Target, a Transfer Agent protein from Robiginitomaculum sp.: MSTINRPRGETGLCINGKTYALCLTLGALAQIETVLETSSLDDLSARLRQLRAADVLMVLEALLMGGGNPLSEAELQAANIDPAQTASAIAQAFSSAMKDI

Starting antibody Fv, heavy and light variable domains: VH: EVQLVESGGGLVQPGRSLRLSCAASGFTFSDDSMHWVRQAPGKGLEWVSGISPEGIFIDYADSVKGRFTISRDNAKNSLYLQMNSLRAEDTALYYCAKESITFGPGYRYEWYWGQGTLVTVSS VL: DIQMTQSPSSLSASVGDRVTITCRASQSIRSNLNWFQHKPGKAPKLLIYGASNLQSGVPSRFSGSGSGTDFTLTISSLQPEDFATYYCQQNPWLIGSTFGQGTKLEIK

The site is a largely helical surface with a loop at target Q50, L51 and R52. Target R49 forms a salt bridge with heavy-chain E99 and hydrogen bonds with the CDR-L3 backbone. Light-chain W93 and L94 cover a hydrophobic patch around target L48 and F94, while CDR-H2 lies against target A53 and A87.

Residues are numbered sequentially along each chain, not by an antibody scheme. All structures and outcomes here come from computational prediction, and none from an assay.

## Design 1

Heavy-chain E54D, S100D and F103W together are computed to be strongly unfavorable. In the starting design, E54 rests against target R52 and hydrogen-bonds to the A53 backbone, S100 grazes Q50, and F103 leans on R47. The variant has no reliable pose, so we cannot separate the shorter acid, added charge and larger ring.

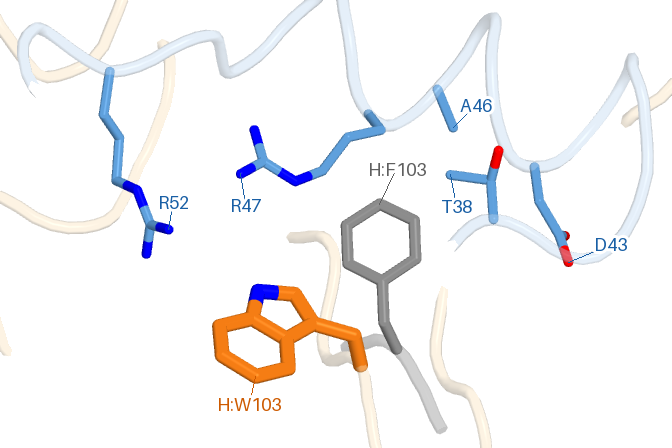
Heavy-chain F103W overlaid on the earlier pose near target D43, A46 and R47, with the old side chain gray, the new one orange and target residues blue. Throughout, dashed lines are the polar contacts of just the one model drawn; the text counts only contacts that most of the models share.

## Design 2

Combining heavy-chain D31N and D32V with light-chain R30K is also computed to be highly unfavorable. The aspartates only brush target Q50, while R30 lies along L41 and I101. No dependable pose emerges, and any of the three could be responsible.

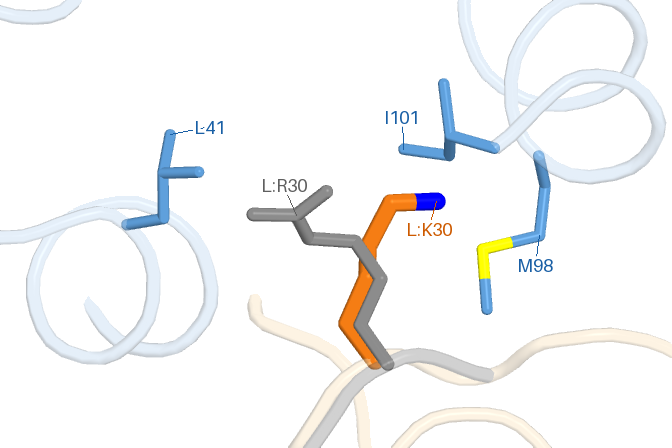
Light-chain R30K on the earlier pose, near target L41, M98 and I101.

## Design 3

Alone, light-chain R30H is computed to be very unfavorable, leaving the pose uncertain. Arginine's long chain reaches nonpolar target L41 and I101, which a short, polar ring may cover poorly.

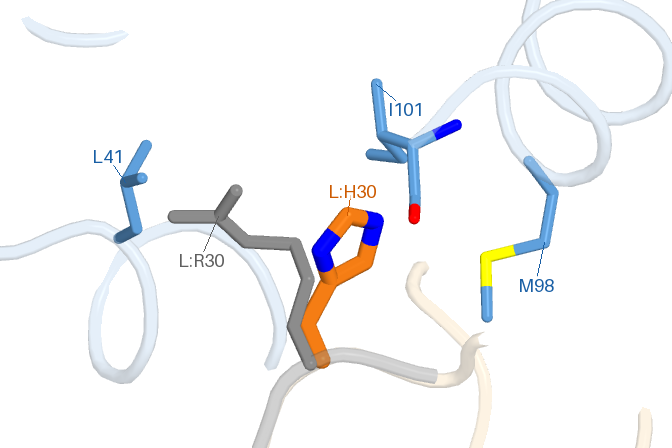
Light-chain R30H beside target L41, M98 and I101 in the earlier pose.

## Design 4

For heavy-chain I56Y, the computed effect is strongly unfavorable. Isoleucine fits against target A53 and A87. Tyrosine may be too bulky there, though there is no trustworthy pose to check.

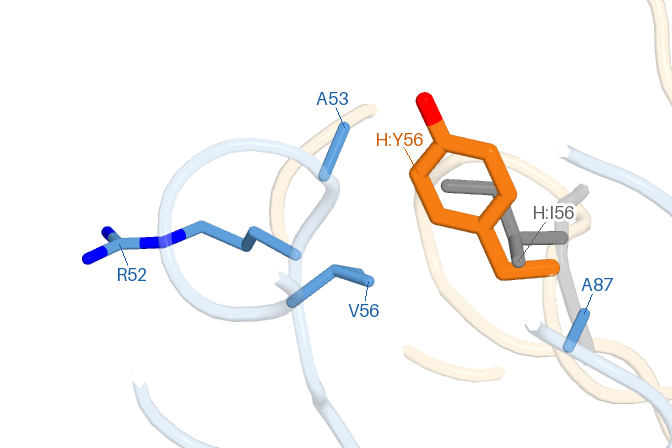
Heavy-chain I56Y on the earlier pose, near target A53, V56 and A87.

## Design 5

Heavy-chain F103V is computed to be favorable and becomes the best design so far. Phenylalanine rests on target R47, which valine hardly reaches, while heavy-chain I56 and F57 both gain contact with target V56. Removing the ring may let the antibody settle better elsewhere.

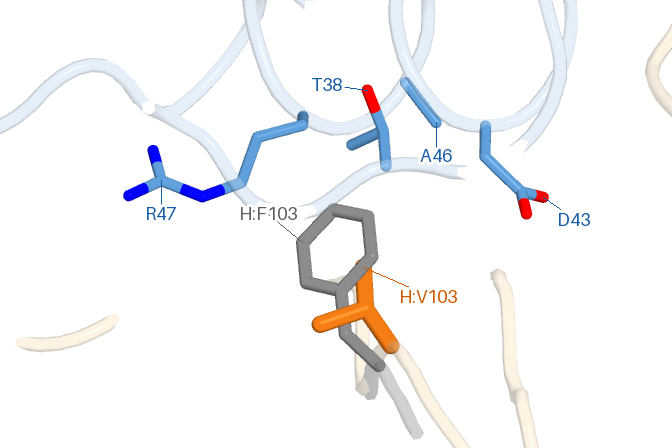
Heavy-chain F103V with target D43, A46 and R47.

## Design 6

Light-chain G50E, P92L and L94Y are computed to be markedly unfavorable as a set. Where glycine makes no steady contact, E50 brings negative charge near target D42 and D43. L92 loses proline's backbone hydrogen bond to target R49 and its contact with M98. Y94 keeps its own backbone bond to R49, but retains only A91 from leucine's contacts with target L48, L51, I90, A91 and F94. Repulsion and lost packing are both plausible causes.

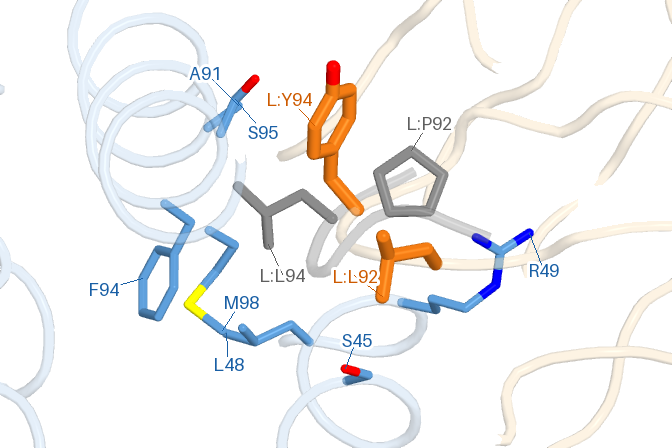
Light-chain L94Y and P92L among target L48, R49, A91, F94 and M98.

## Design 7

Light-chain W93V is computed to be strongly unfavorable and yields no convincing pose. Tryptophan spreads across a patch including target L48, F94, M98 and I101, and hydrogen-bonds to S45. Valine offers much less surface, which this background apparently cannot spare.

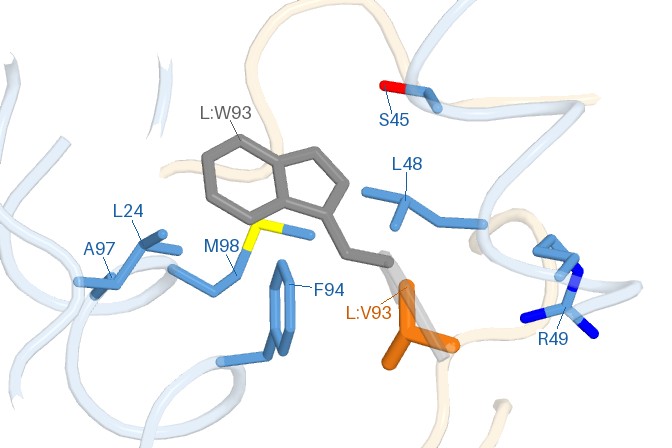
Light-chain W93V on the earlier pose, facing target S45, L48, F94 and M98.

## Design 8

With heavy-chain E54N and I56L plus light-chain G96A, the computed outcome is highly unfavorable. Beforehand, E54 meets target R52, I56 meets A53 and V56, and the G96 backbone bonds to R49. Losing a charge, reshaping a side chain or restricting the loop could each matter, but the pose is too uncertain to tell.

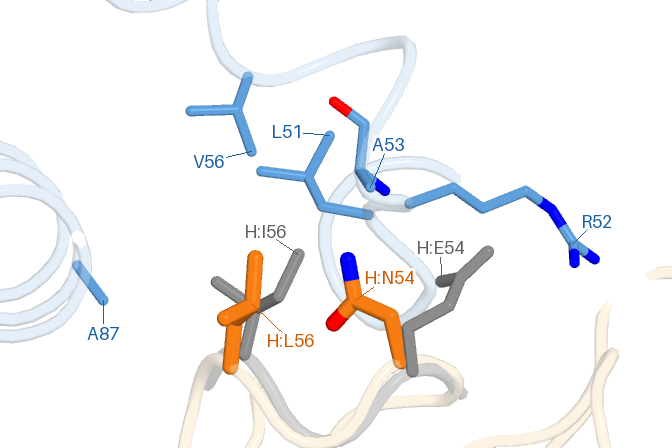
Heavy-chain E54N and I56L on the earlier pose, near target R52, A53 and V56.

## Design 9

Heavy-chain I56E is computed to be very unfavorable. Isoleucine's partners, target A53 and V56, have nonpolar side chains that would offer a carboxylate little in exchange for lost water. This is an inference, since no pose is reliable.

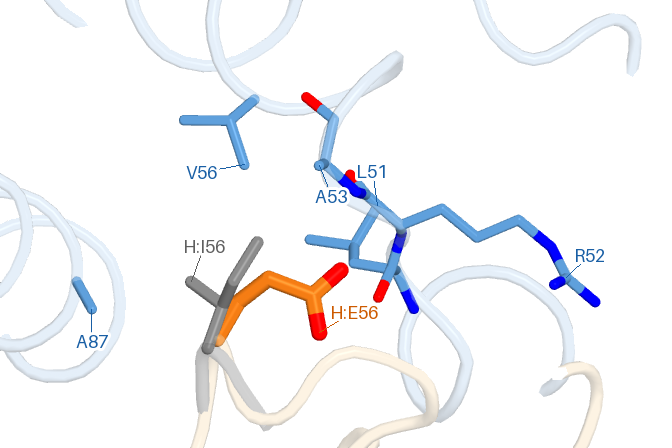
Heavy-chain I56E beside target R52, A53 and V56 in the earlier pose.

## Design 10

The substitution light-chain R30Y is computed to be favorable and is carried forward alongside heavy-chain V103. Tyrosine keeps arginine's contacts with target L41 and I101, and a large uncharged ring plausibly suits them better. Elsewhere, heavy-chain Y107 gains a hydrogen bond to target D43 and heavy-chain I101 reaches R47, although CDR-H2 and light-chain W93 lose some packing.

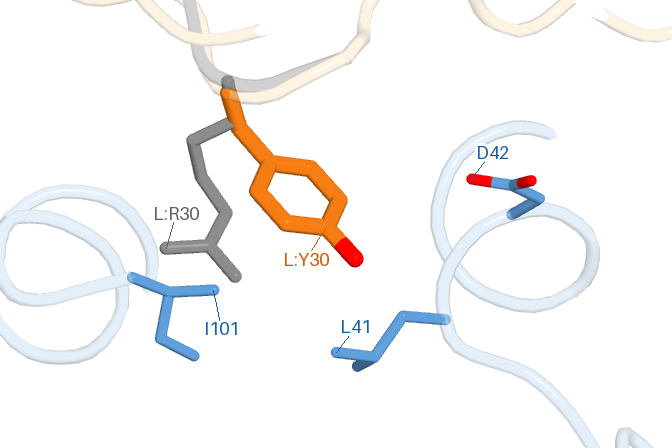
Light-chain R30Y near target L41, D42 and I101, with the old binder overlaid on the new pose.

## Design 11

By itself, light-chain S31K is computed to be strongly unfavorable, with no settled pose. Serine has no steady target contact to lose, so the contacts do not explain this result.

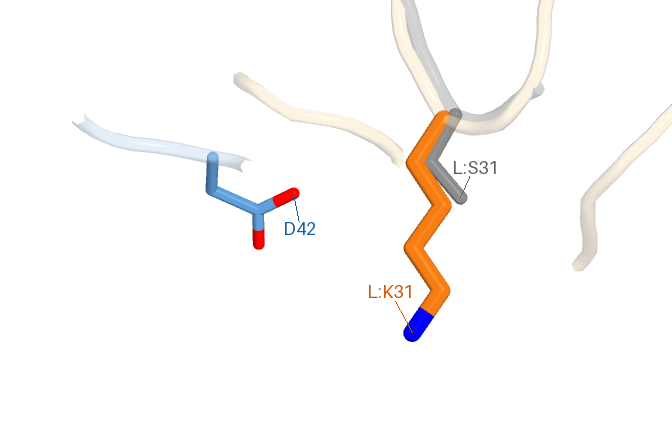
Light-chain S31K on the earlier pose, near target D42.

## Design 12

Heavy-chain F57L gives a computed effect that is highly unfavorable. The ring spans target L51, V56 and A87. Leucine is hydrophobic too, but may be too small to bridge them, and the variant cannot be placed reliably.

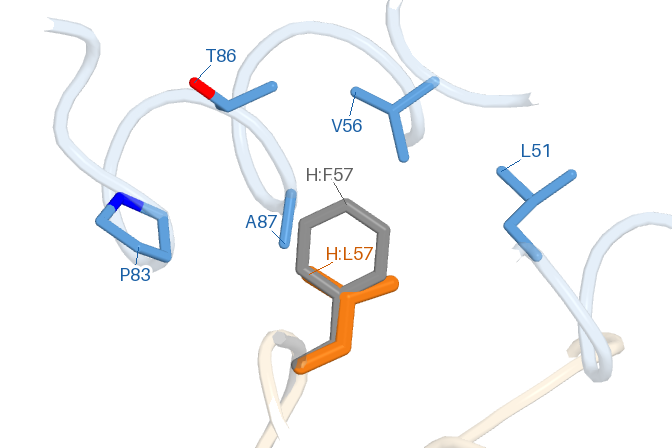
Heavy-chain F57L among target L51, V56 and A87 in the earlier pose.

## Design 13

Heavy-chain V103H with light-chain S31K and W93V is computed to be roughly neutral and is not kept. H103 gives up valine's faint contacts, and K31 just reaches target D42. V93 keeps tryptophan's contacts with target A91 and F94 and adds L48, but loses S45, S95 and M98.

Both light-chain substitutions are strongly unfavorable alone in earlier backgrounds, so their effects depend on context. The contacts do not show why they are tolerated here.

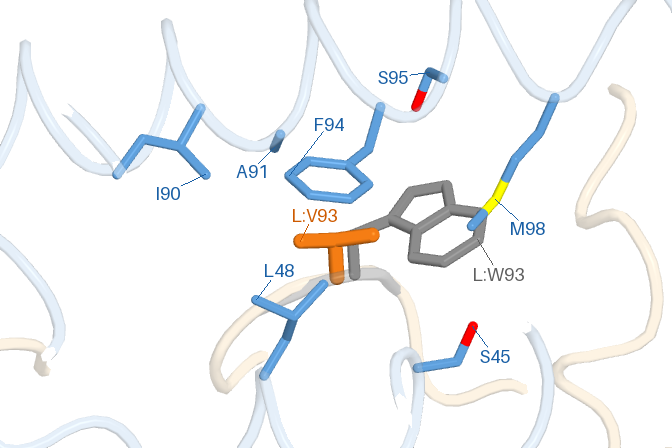
Light-chain W93V with target L48, A91, F94 and M98.

## Design 14

Together, heavy-chain S30I and V103H and light-chain S31K are computed to be favorable, and all three enter the best design so far. I30, like serine, only skims target R52, H103 has no steady contact, and K31 grazes D42.

Elsewhere, heavy-chain E54 gains a salt bridge to target R52, heavy-chain P53 reaches L51, and light-chain W93 regains L48. Some contacts disappear, including the hydrogen bond from heavy-chain Y107 to target D43. The benefit looks indirect and cannot be assigned to one substitution.

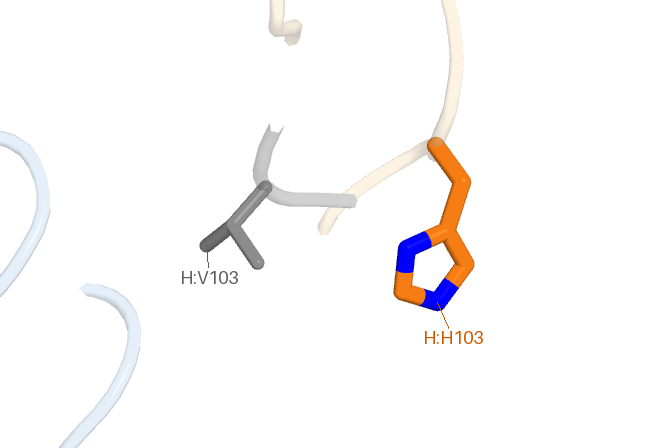
Heavy-chain V103H, with the old binder overlaid on the new pose and no target residue close enough to draw.

## Design 15

Heavy-chain I56L is computed to be about neutral, so isoleucine stays. Leucine trades contact with target A53 for V56. Given the tyrosine and glutamate results, this position seems to prefer a medium-sized aliphatic side chain.

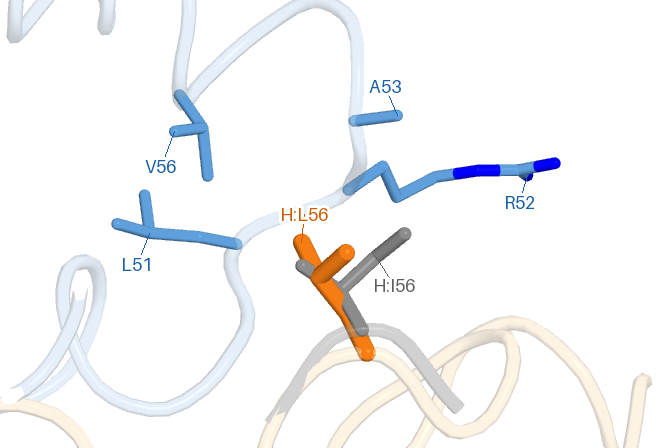
Heavy-chain I56L beside target A53 and V56.

## Design 16

Light-chain Y30F makes little computed difference and is not adopted. Tyrosine now contacts target M98 and I101, whereas phenylalanine contacts L41 and M98. The large ring appears to matter more than the hydroxyl.

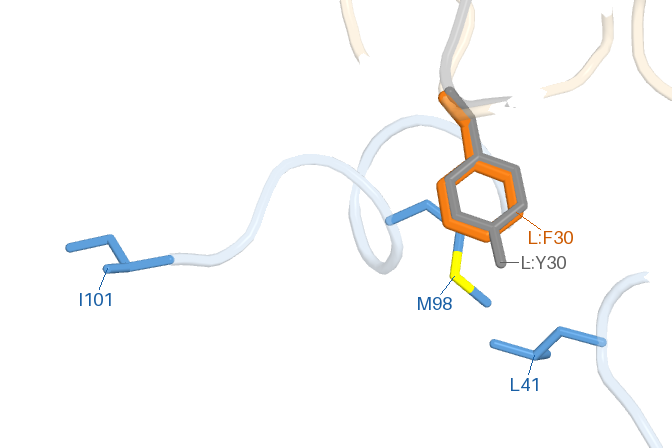
Light-chain Y30F with target L41, M98 and I101.

## Design 17

For heavy-chain D32G, the computed effect is essentially neutral, and aspartate is retained. Both residues only brush target Q50. Neighboring heavy-chain D31 loses a salt bridge to target R52 at no evident cost.

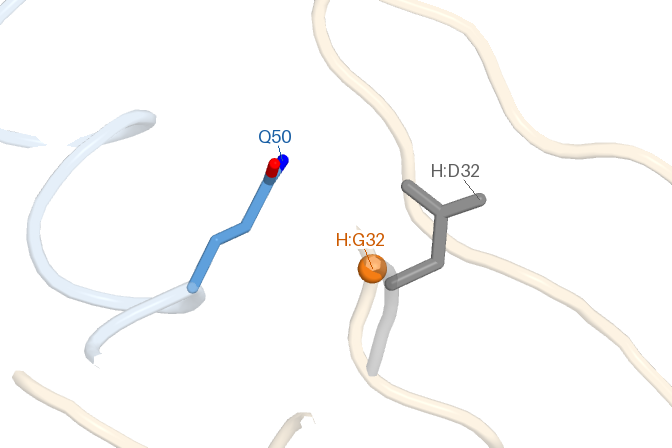
Heavy-chain D32G near target Q50.

## Design 18

Heavy-chain P53L is computed to be close to neutral and is set aside. Leucine keeps proline's contact with target Q50 but loses L51, while light-chain Y30 regains target L41. These small changes may offset each other.

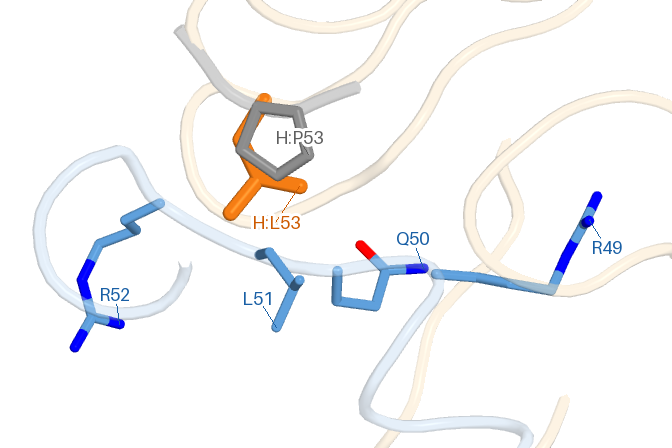
Heavy-chain P53L beside target Q50, L51 and R52.

## What the predictions favor

Design 14 is the best overall, computed to be far more favorable than the start, with a confidently predicted interface. It carries heavy-chain S30I and F103H and light-chain R30Y and S31K.

Final sequence: VH: EVQLVESGGGLVQPGRSLRLSCAASGFTFIDDSMHWVRQAPGKGLEWVSGISPEGIFIDYADSVKGRFTISRDNAKNSLYLQMNSLRAEDTALYYCAKESITHGPGYRYEWYWGQGTLVTVSS VL: DIQMTQSPSSLSASVGDRVTITCRASQSIYKNLNWFQHKPGKAPKLLIYGASNLQSGVPSRFSGSGSGTDFTLTISSLQPEDFATYYCQQNPWLIGSTFGQGTKLEIK

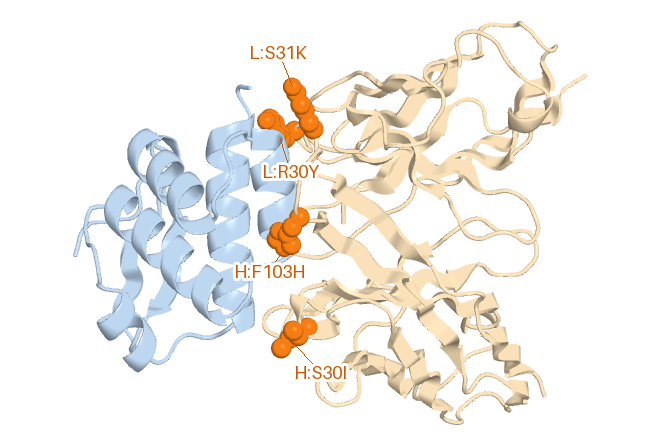
The final complex, with the target pale blue, the binder pale orange and side chains that differ from the start as orange spheres.

The modelled interface centers on target R49, held by heavy-chain E99 and the backbone of light-chain P92 and G96. Acidic heavy-chain D31 and E54 pair with target R52. These charges are never tested individually.

Around this polar center, the predictions favor hydrophobic coverage: tyrosine or phenylalanine at light-chain 30, phenylalanine at heavy-chain 57, and isoleucine or leucine at heavy-chain 56. Light-chain W93 and L94 cover the patch around target L48, although valine at 93 is tolerated in one combination. Heavy-chain 103 needs little target contact and does better with valine than phenylalanine.

The predictions argue against tyrosine or glutamate at heavy-chain 56, leucine at heavy-chain 57 and histidine at light-chain 30. Less certainly, they discourage an acid near target D42 and D43. Light-chain K31 is favored only in combination, so each substitution needs judging in the background that will carry it.